# Substitutions in a minibinder against a CopC domain

The target is a CopC domain-containing protein from Rhodobacterales.

Target sequence: MIYRVALTIFLALTSAQALAHSEKESMTPADGAILDAVPETIGLRFNDGMRLTKVEMTHAETHTEALDLGTQSGFVKEFSLPLTPMGPGMYHIEWRGLGVDGHPMNGVFSFEVK

Starting binder: ELYRKFSKKEIENLEDQIAVMLEDEEFFENVRKNKKREKFKKFIDDLISVLERSKKFSDKQKEKFKRMYYKEFVLNQ

Structure prediction before any mutation:
Amino acid sequence: MIYRVALTIFLALTSAQALAHSEKESMTPADGAILDAVPETIGLRFNDGMRLTKVEMTHAETHTEALDLGTQSGFVKEFSLPLTPMGPGMYHIEWRGLGVDGHPMNGVFSFEVK
Amino acid sequence: ELYRKFSKKEIENLEDQIAVMLEDEEFFENVRKNKKREKFKKFIDDLISVLERSKKFSDKQKEKFKRMYYKEFVLNQ
């Protein structure tokens, strides 16, 4: 009886932490997504705003390309970046930027195209 | 404290901060608003230190950043 209650509380806490982390930023395609076609763009959303300084795409662990960030002024919450289609395979995205207090930030996400 | 090692990534971040501040007044103003005054001065002092040693910036860019510092922390005292 007691261990069933503890398990329920543990699962609820784990779920809440996952939701809290996703509220700070979100990516399109989602990390770990499996797609049938190469998207024309990728999306990066930052709830507090971001000044992107670099976004690199690596395809199939062999080809790395910097994406065009366009023009930015101040901080931007949503980015839609054109993606060079490289066909099927793993797309690994690494981004760098500066937060609203000037603090450097970075992250990664990946998706696969069948 | 004077002996802090900067990784290659850390140097790139600091140089990115300098470059953006030189080109984007809105970015500079946002950082000012989001830091306490003493922390903001420390932050900019650290950027000056990196700027002085960096080969990425021209003499004109270095002079511009130093004038921004003088205007911000000497004239606005």

All structures and binding outcomes here are computed predictions, not laboratory measurements.

## V20L+D24N+E26P+F27V

The V20L+D24N+E26P+F27V mutant is predicted to bind less strongly than the starting binder, our first baseline. It has no reliable pose. In the baseline, binder V20 and F27 pack against target R51 and L98, while binder D24 forms a salt bridge with R51. Removing that charge and the aromatic ring may weaken this patch.

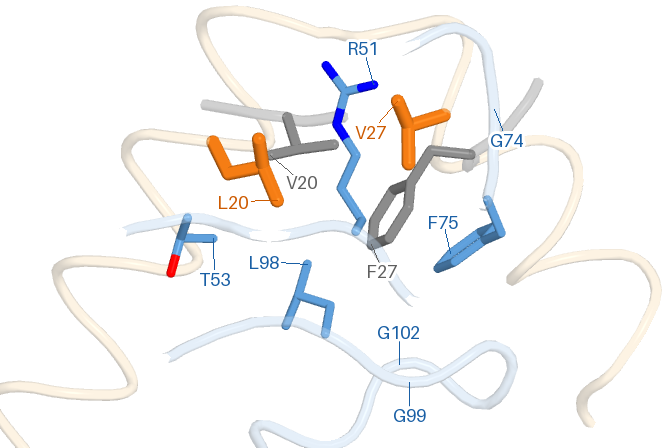
F27V and V20L near target R51, F75 and L98, with old side chains gray, new ones orange and target residues blue. These views use one predicted model apiece and draw its polar contacts as dashes; the text follows the consensus of the predictions, so the two can differ.

## K9M+D24A+N34G+K35L

K9M+D24A+N34G+K35L is predicted to perform worse than the baseline. The model cannot place it confidently. Alanine cannot pair with target R51, and binder loop residues N34 and K35 lose side chains able to hydrogen-bond to the backbone of target V100 and D101.

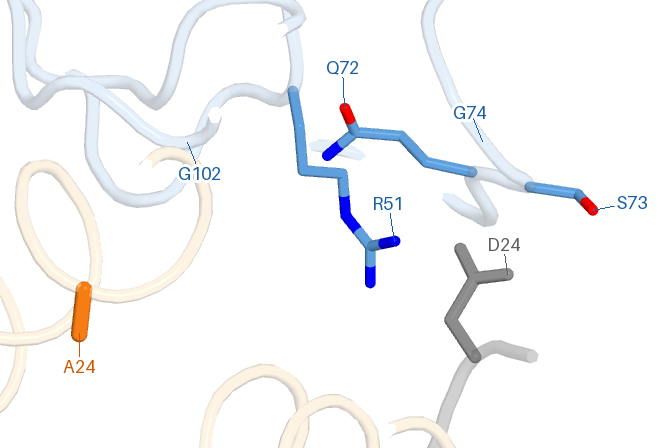
D24A, overlaid on the baseline pose, near target R51, S73 and G74.

## V20W+D24G+E26L+F27N

Predicted verdict on V20W+D24G+E26L+F27N: a loss. Again the pose is uncertain. Tryptophan may crowd target R51, asparagine offers target F75 little nonpolar surface, and the binder's D24 charge is gone.

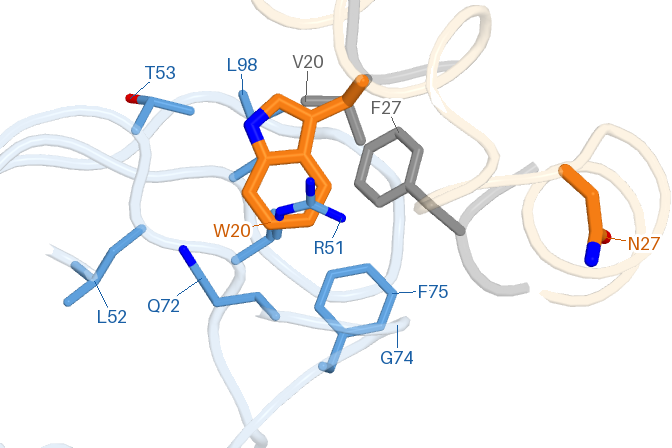
V20W and F27N, overlaid on the baseline pose, near target R51, F75 and L98.

## N34M

The N34M mutant is expected to bind about as strongly as the baseline, which stays. Methionine still rests against target V100 and D101 but drops the hydrogen bond to the V100 backbone, suggesting that bond is dispensable.

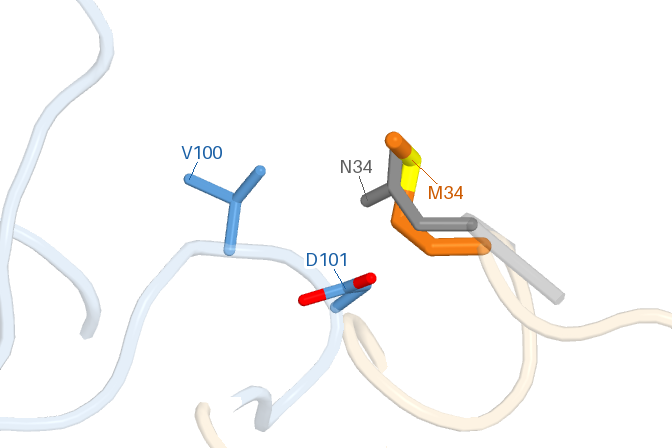
N34M beside target V100 and D101.

## Q17N+E26H+F27V+F73M

Q17N+E26H+F27V+F73M is predicted to perform far better and becomes the baseline. On the binder's first helix, the shorter N17 keeps the hydrogen bond to the target G102 backbone and now packs against G102 as well as L98, perhaps a snugger fit. Binder V27 retains target R51 and F75 but loses L98, H26 gives up the hydrogen bond to target S73, and M73 makes no lasting contact. No single substitution can take the credit.

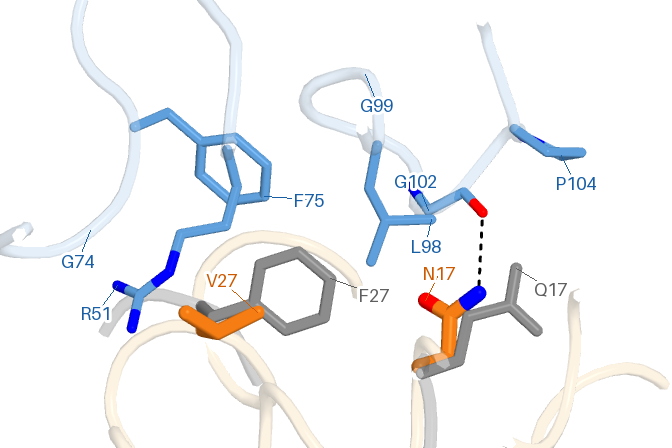
F27V and Q17N near target R51, F75, L98 and G102.

## N17I+V27F+V31L+D46R

Predicted verdict on N17I+V27F+V31L+D46R: a large loss. No dependable pose emerges. Isoleucine's side chain cannot hydrogen-bond to target G102, and leucine adds bulk where binder V31 meets target D101. Binder D46 had no stable target contact.

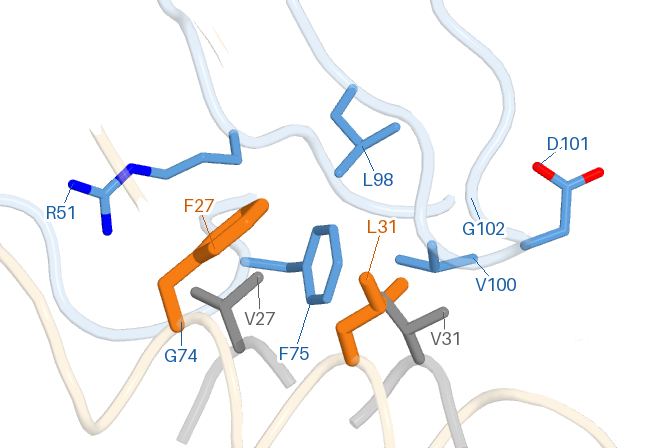
V27F and V31L near target F75, L98 and D101.

## N17S+V20E+E23Y+K35N

The N17S+V20E+E23Y+K35N mutant is predicted to bind far less strongly. Binder S17 keeps target L98 but loses G102. Binder E20 gains a salt bridge to target R51 while Y23 loses one, and N35 still hydrogen-bonds to the target D101 backbone. Serine may be too short, and a charge may be costly beside nonpolar L98.

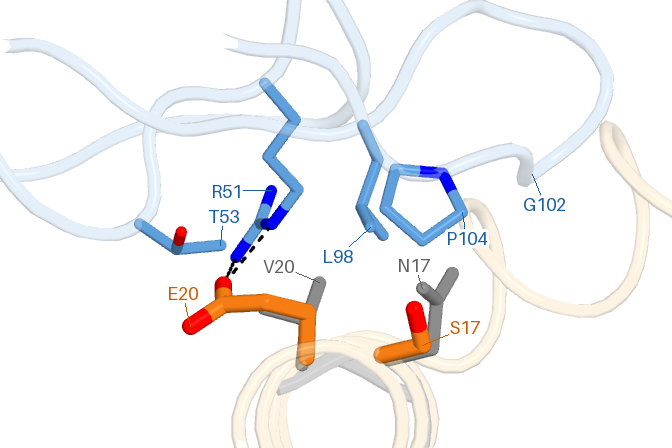
V20E and N17S near target R51, L98 and G102, with the old binder overlaid on the new pose.

## L14Y+N17L+V27F+V31L

L14Y+N17L+V27F+V31L is predicted to perform far worse than the baseline, with no settled pose. Binder L14 had no regular target contact. As with N17I, a hydrocarbon replaces the amide facing target G102, but V27F and V31L also recur, so the cause stays ambiguous.

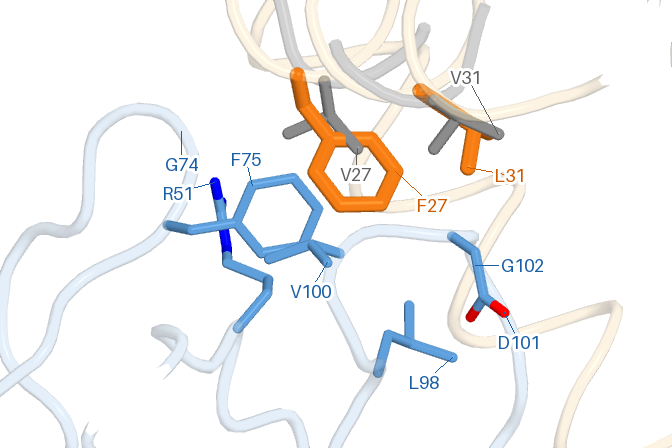
V27F and V31L beside target R51, F75, D101 and G102.

## I44L

Predicted verdict on I44L: a gain, and it joins the baseline. Neither side chain, on the binder's second helix, consistently touches the target, so contacts do not explain this. Leucine generally suits helices better and may steady the fold.

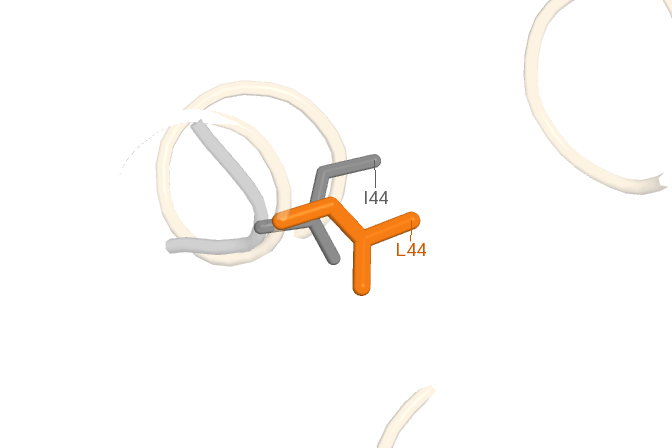
I44L, with no target residue close enough to draw.

## N13M+D24N+H26T+N34W

The N13M+D24N+H26T+N34W mutant is expected to bind far less strongly. Its placement is unreliable. D24N removes the charge paired with target R51, while larger side chains replace binder N13 at target P104 and binder N34 at target V100 and D101.

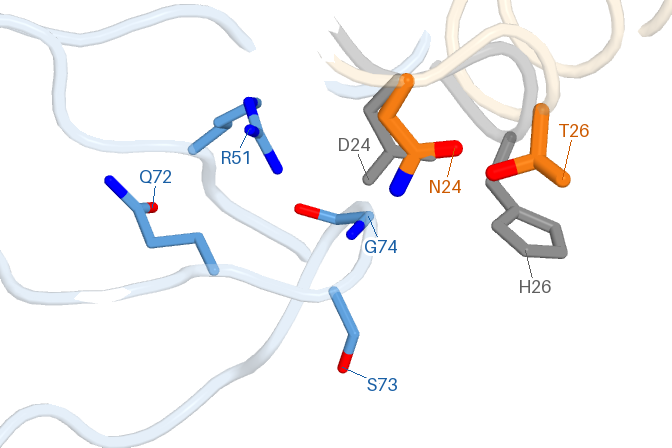
D24N and H26T near target R51, S73 and G74.

## N17I+D24S+N30F+N34M

N17I+D24S+N30F+N34M is predicted to perform far worse than the baseline and cannot be positioned with confidence. N34M was neutral alone earlier, so suspicion falls on removing the polar groups facing target G102 and R51, or on the added bulk against target F75.

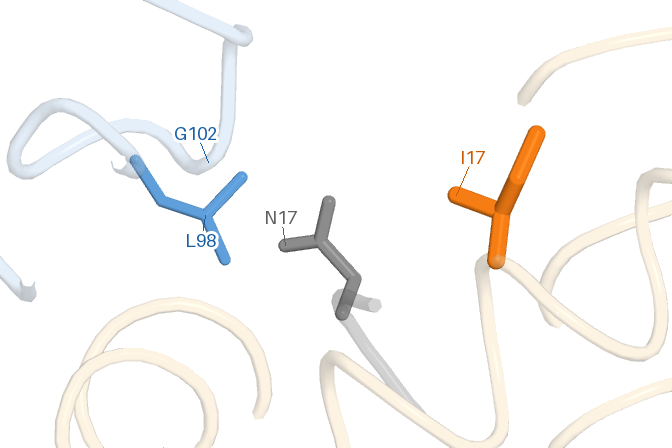
N17I, overlaid on the baseline pose, near target L98 and G102.

## N17L+D24N+V27F+N30R

Predicted verdict on N17L+D24N+V27F+N30R: a large loss. The pose is again unresolved. The binder's partners for target G102 and R51 are replaced together, and a long, charged arginine takes over where binder N30 lay against target F75.

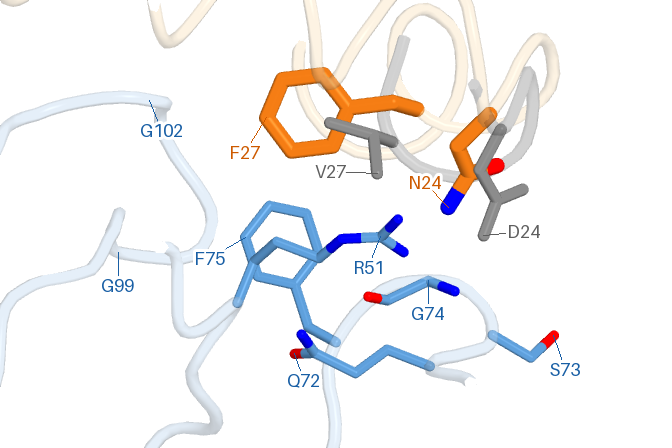
V27F and D24N, overlaid on the baseline pose, near target R51, G74 and F75.

## D16A+N17K+V27Y+F43M

The D16A+N17K+V27Y+F43M mutant is computed to bind far less strongly, and lacks a trustworthy pose. D16A removes a salt bridge to target R96, and N17K adds positive charge nearby, plausibly repelling that arginine.

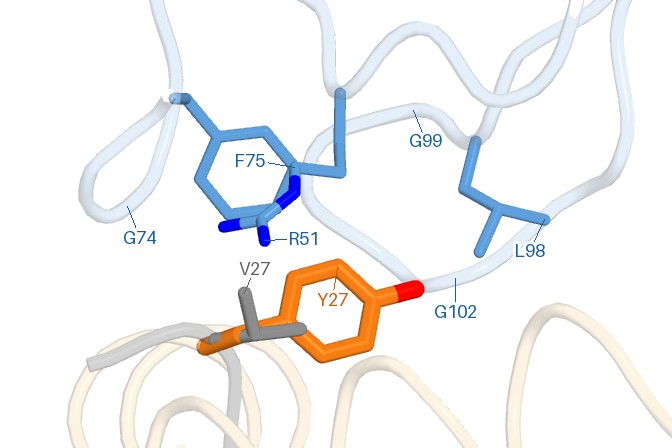
V27Y near target R51, F75 and L98.

## D24E+N30M+V31T+F43A

D24E+N30M+V31T+F43A is predicted to perform far worse than the baseline. Binder E24 keeps the salt bridge to target R51 but loses the hydrogen bond to the G74 backbone. The pose shifts: binder M30 reaches target G74, T31 trades D101 for F75, and A43 meets G102 and H103. Binder N17 loses target G102 and binder E23 loses R51, which new contacts elsewhere apparently fail to offset.

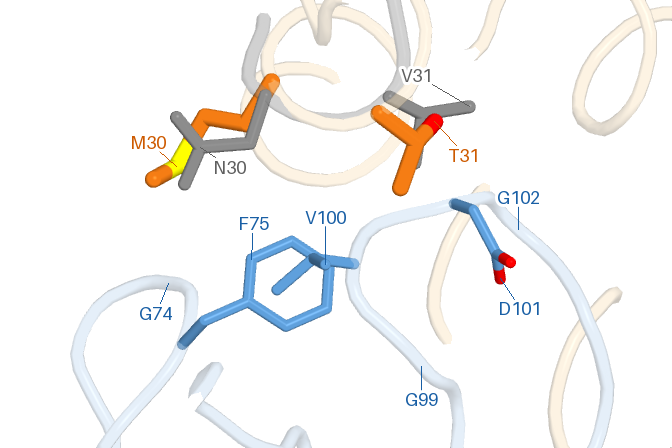
V31T and N30M near target G74, F75, D101 and G102.

## N17Y+H26S+V27M+K35N

Predicted verdict on N17Y+H26S+V27M+K35N: a large loss. Binder Y17 hydrogen-bonds to the backbone of target H103 instead of G102, while M27 keeps valine's contacts. Binder N35 only grazes target D101, and binder V31 loses it, so a looser hold on that target loop may contribute.

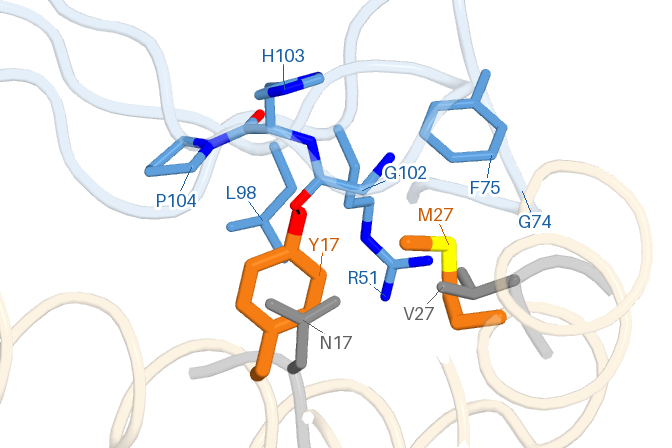
N17Y and V27M near target F75, L98, G102 and H103.

## K5R+N17D+V27F+K71E

The K5R+N17D+V27F+K71E mutant is predicted to bind more strongly and becomes the baseline. In a shifted pose, binder D17 gives up target G102 but keeps L98 and forms a salt bridge with R96, which binder D16 releases. Binder F27 spans target R51, F75 and L98, while K9 gains target E94 and N13 hydrogen-bonds to target K54. Binder R5 and E71 make no persistent contact. The new charge pairing may help, and phenylalanine at 27 is evidently tolerated despite appearing in earlier losses.

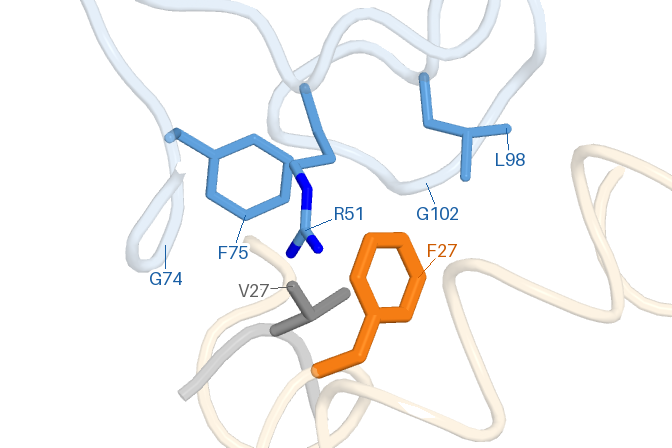
V27F near target R51, F75 and L98.

## K9E+N13Y+A19R+V31L

K9E+N13Y+A19R+V31L is predicted to perform far worse than the baseline, without a credible pose. Binder K9 paired with target E56 and E94, which glutamate should repel. Tyrosine may also crowd target K54 and R96, where binder N13 fitted.

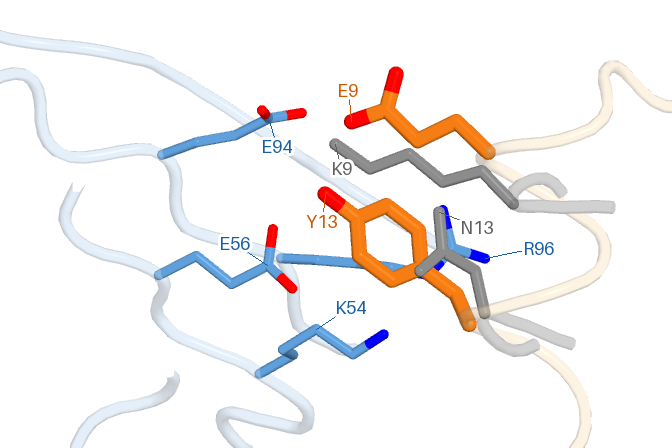
N13Y and K9E, overlaid on the baseline pose, near target K54, E56, E94 and R96.

## What the predictions favor

The best design carries K5R+Q17D+E26H+I44L+K71E+F73M relative to the start. It is predicted to bind far better, with a confidently modelled interface.

Final binder: ELYRRFSKKEIENLEDDIAVMLEDEHFFENVRKNKKREKFKKFLDDLISVLERSKKFSDKQKEKFKRMYYEEMVLNQ

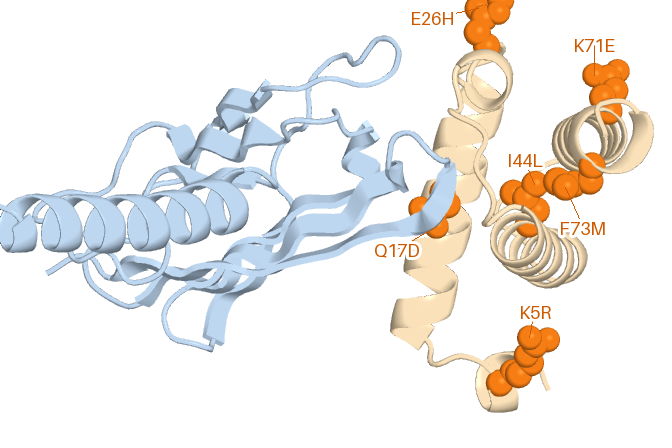
The final complex, with the target pale blue, the binder pale orange and side chains that differ from the start as orange spheres.

The predictions favor complementary charges along the target's strands: binder K9 against E56 and E94, D16 against K54, D17 against R96, and D24 against R51. Every mutant replacing D24 fares worse, even with glutamate, though always alongside other substitutions. At binder position 17, asparagine and aspartate accompany gains, while hydrophobic residues, serine, lysine and tyrosine accompany losses.

Nonpolar side chains cover the rest. Binder M21, F27 and F43 lie against target L98, V20 against R51 and T53, and V31 and F40 against the stretch from D101 to H103. Binder position 27 accepts valine or phenylalanine, position 34 tolerated methionine, and position 44 favors leucine away from the interface.

The combined substitutions suggest, without isolating any one cause, that a binder should avoid losing the D24 charge, placing like charges opposite target R96 or E94, and enlarging its own residues at 13, 20, 30 and 31.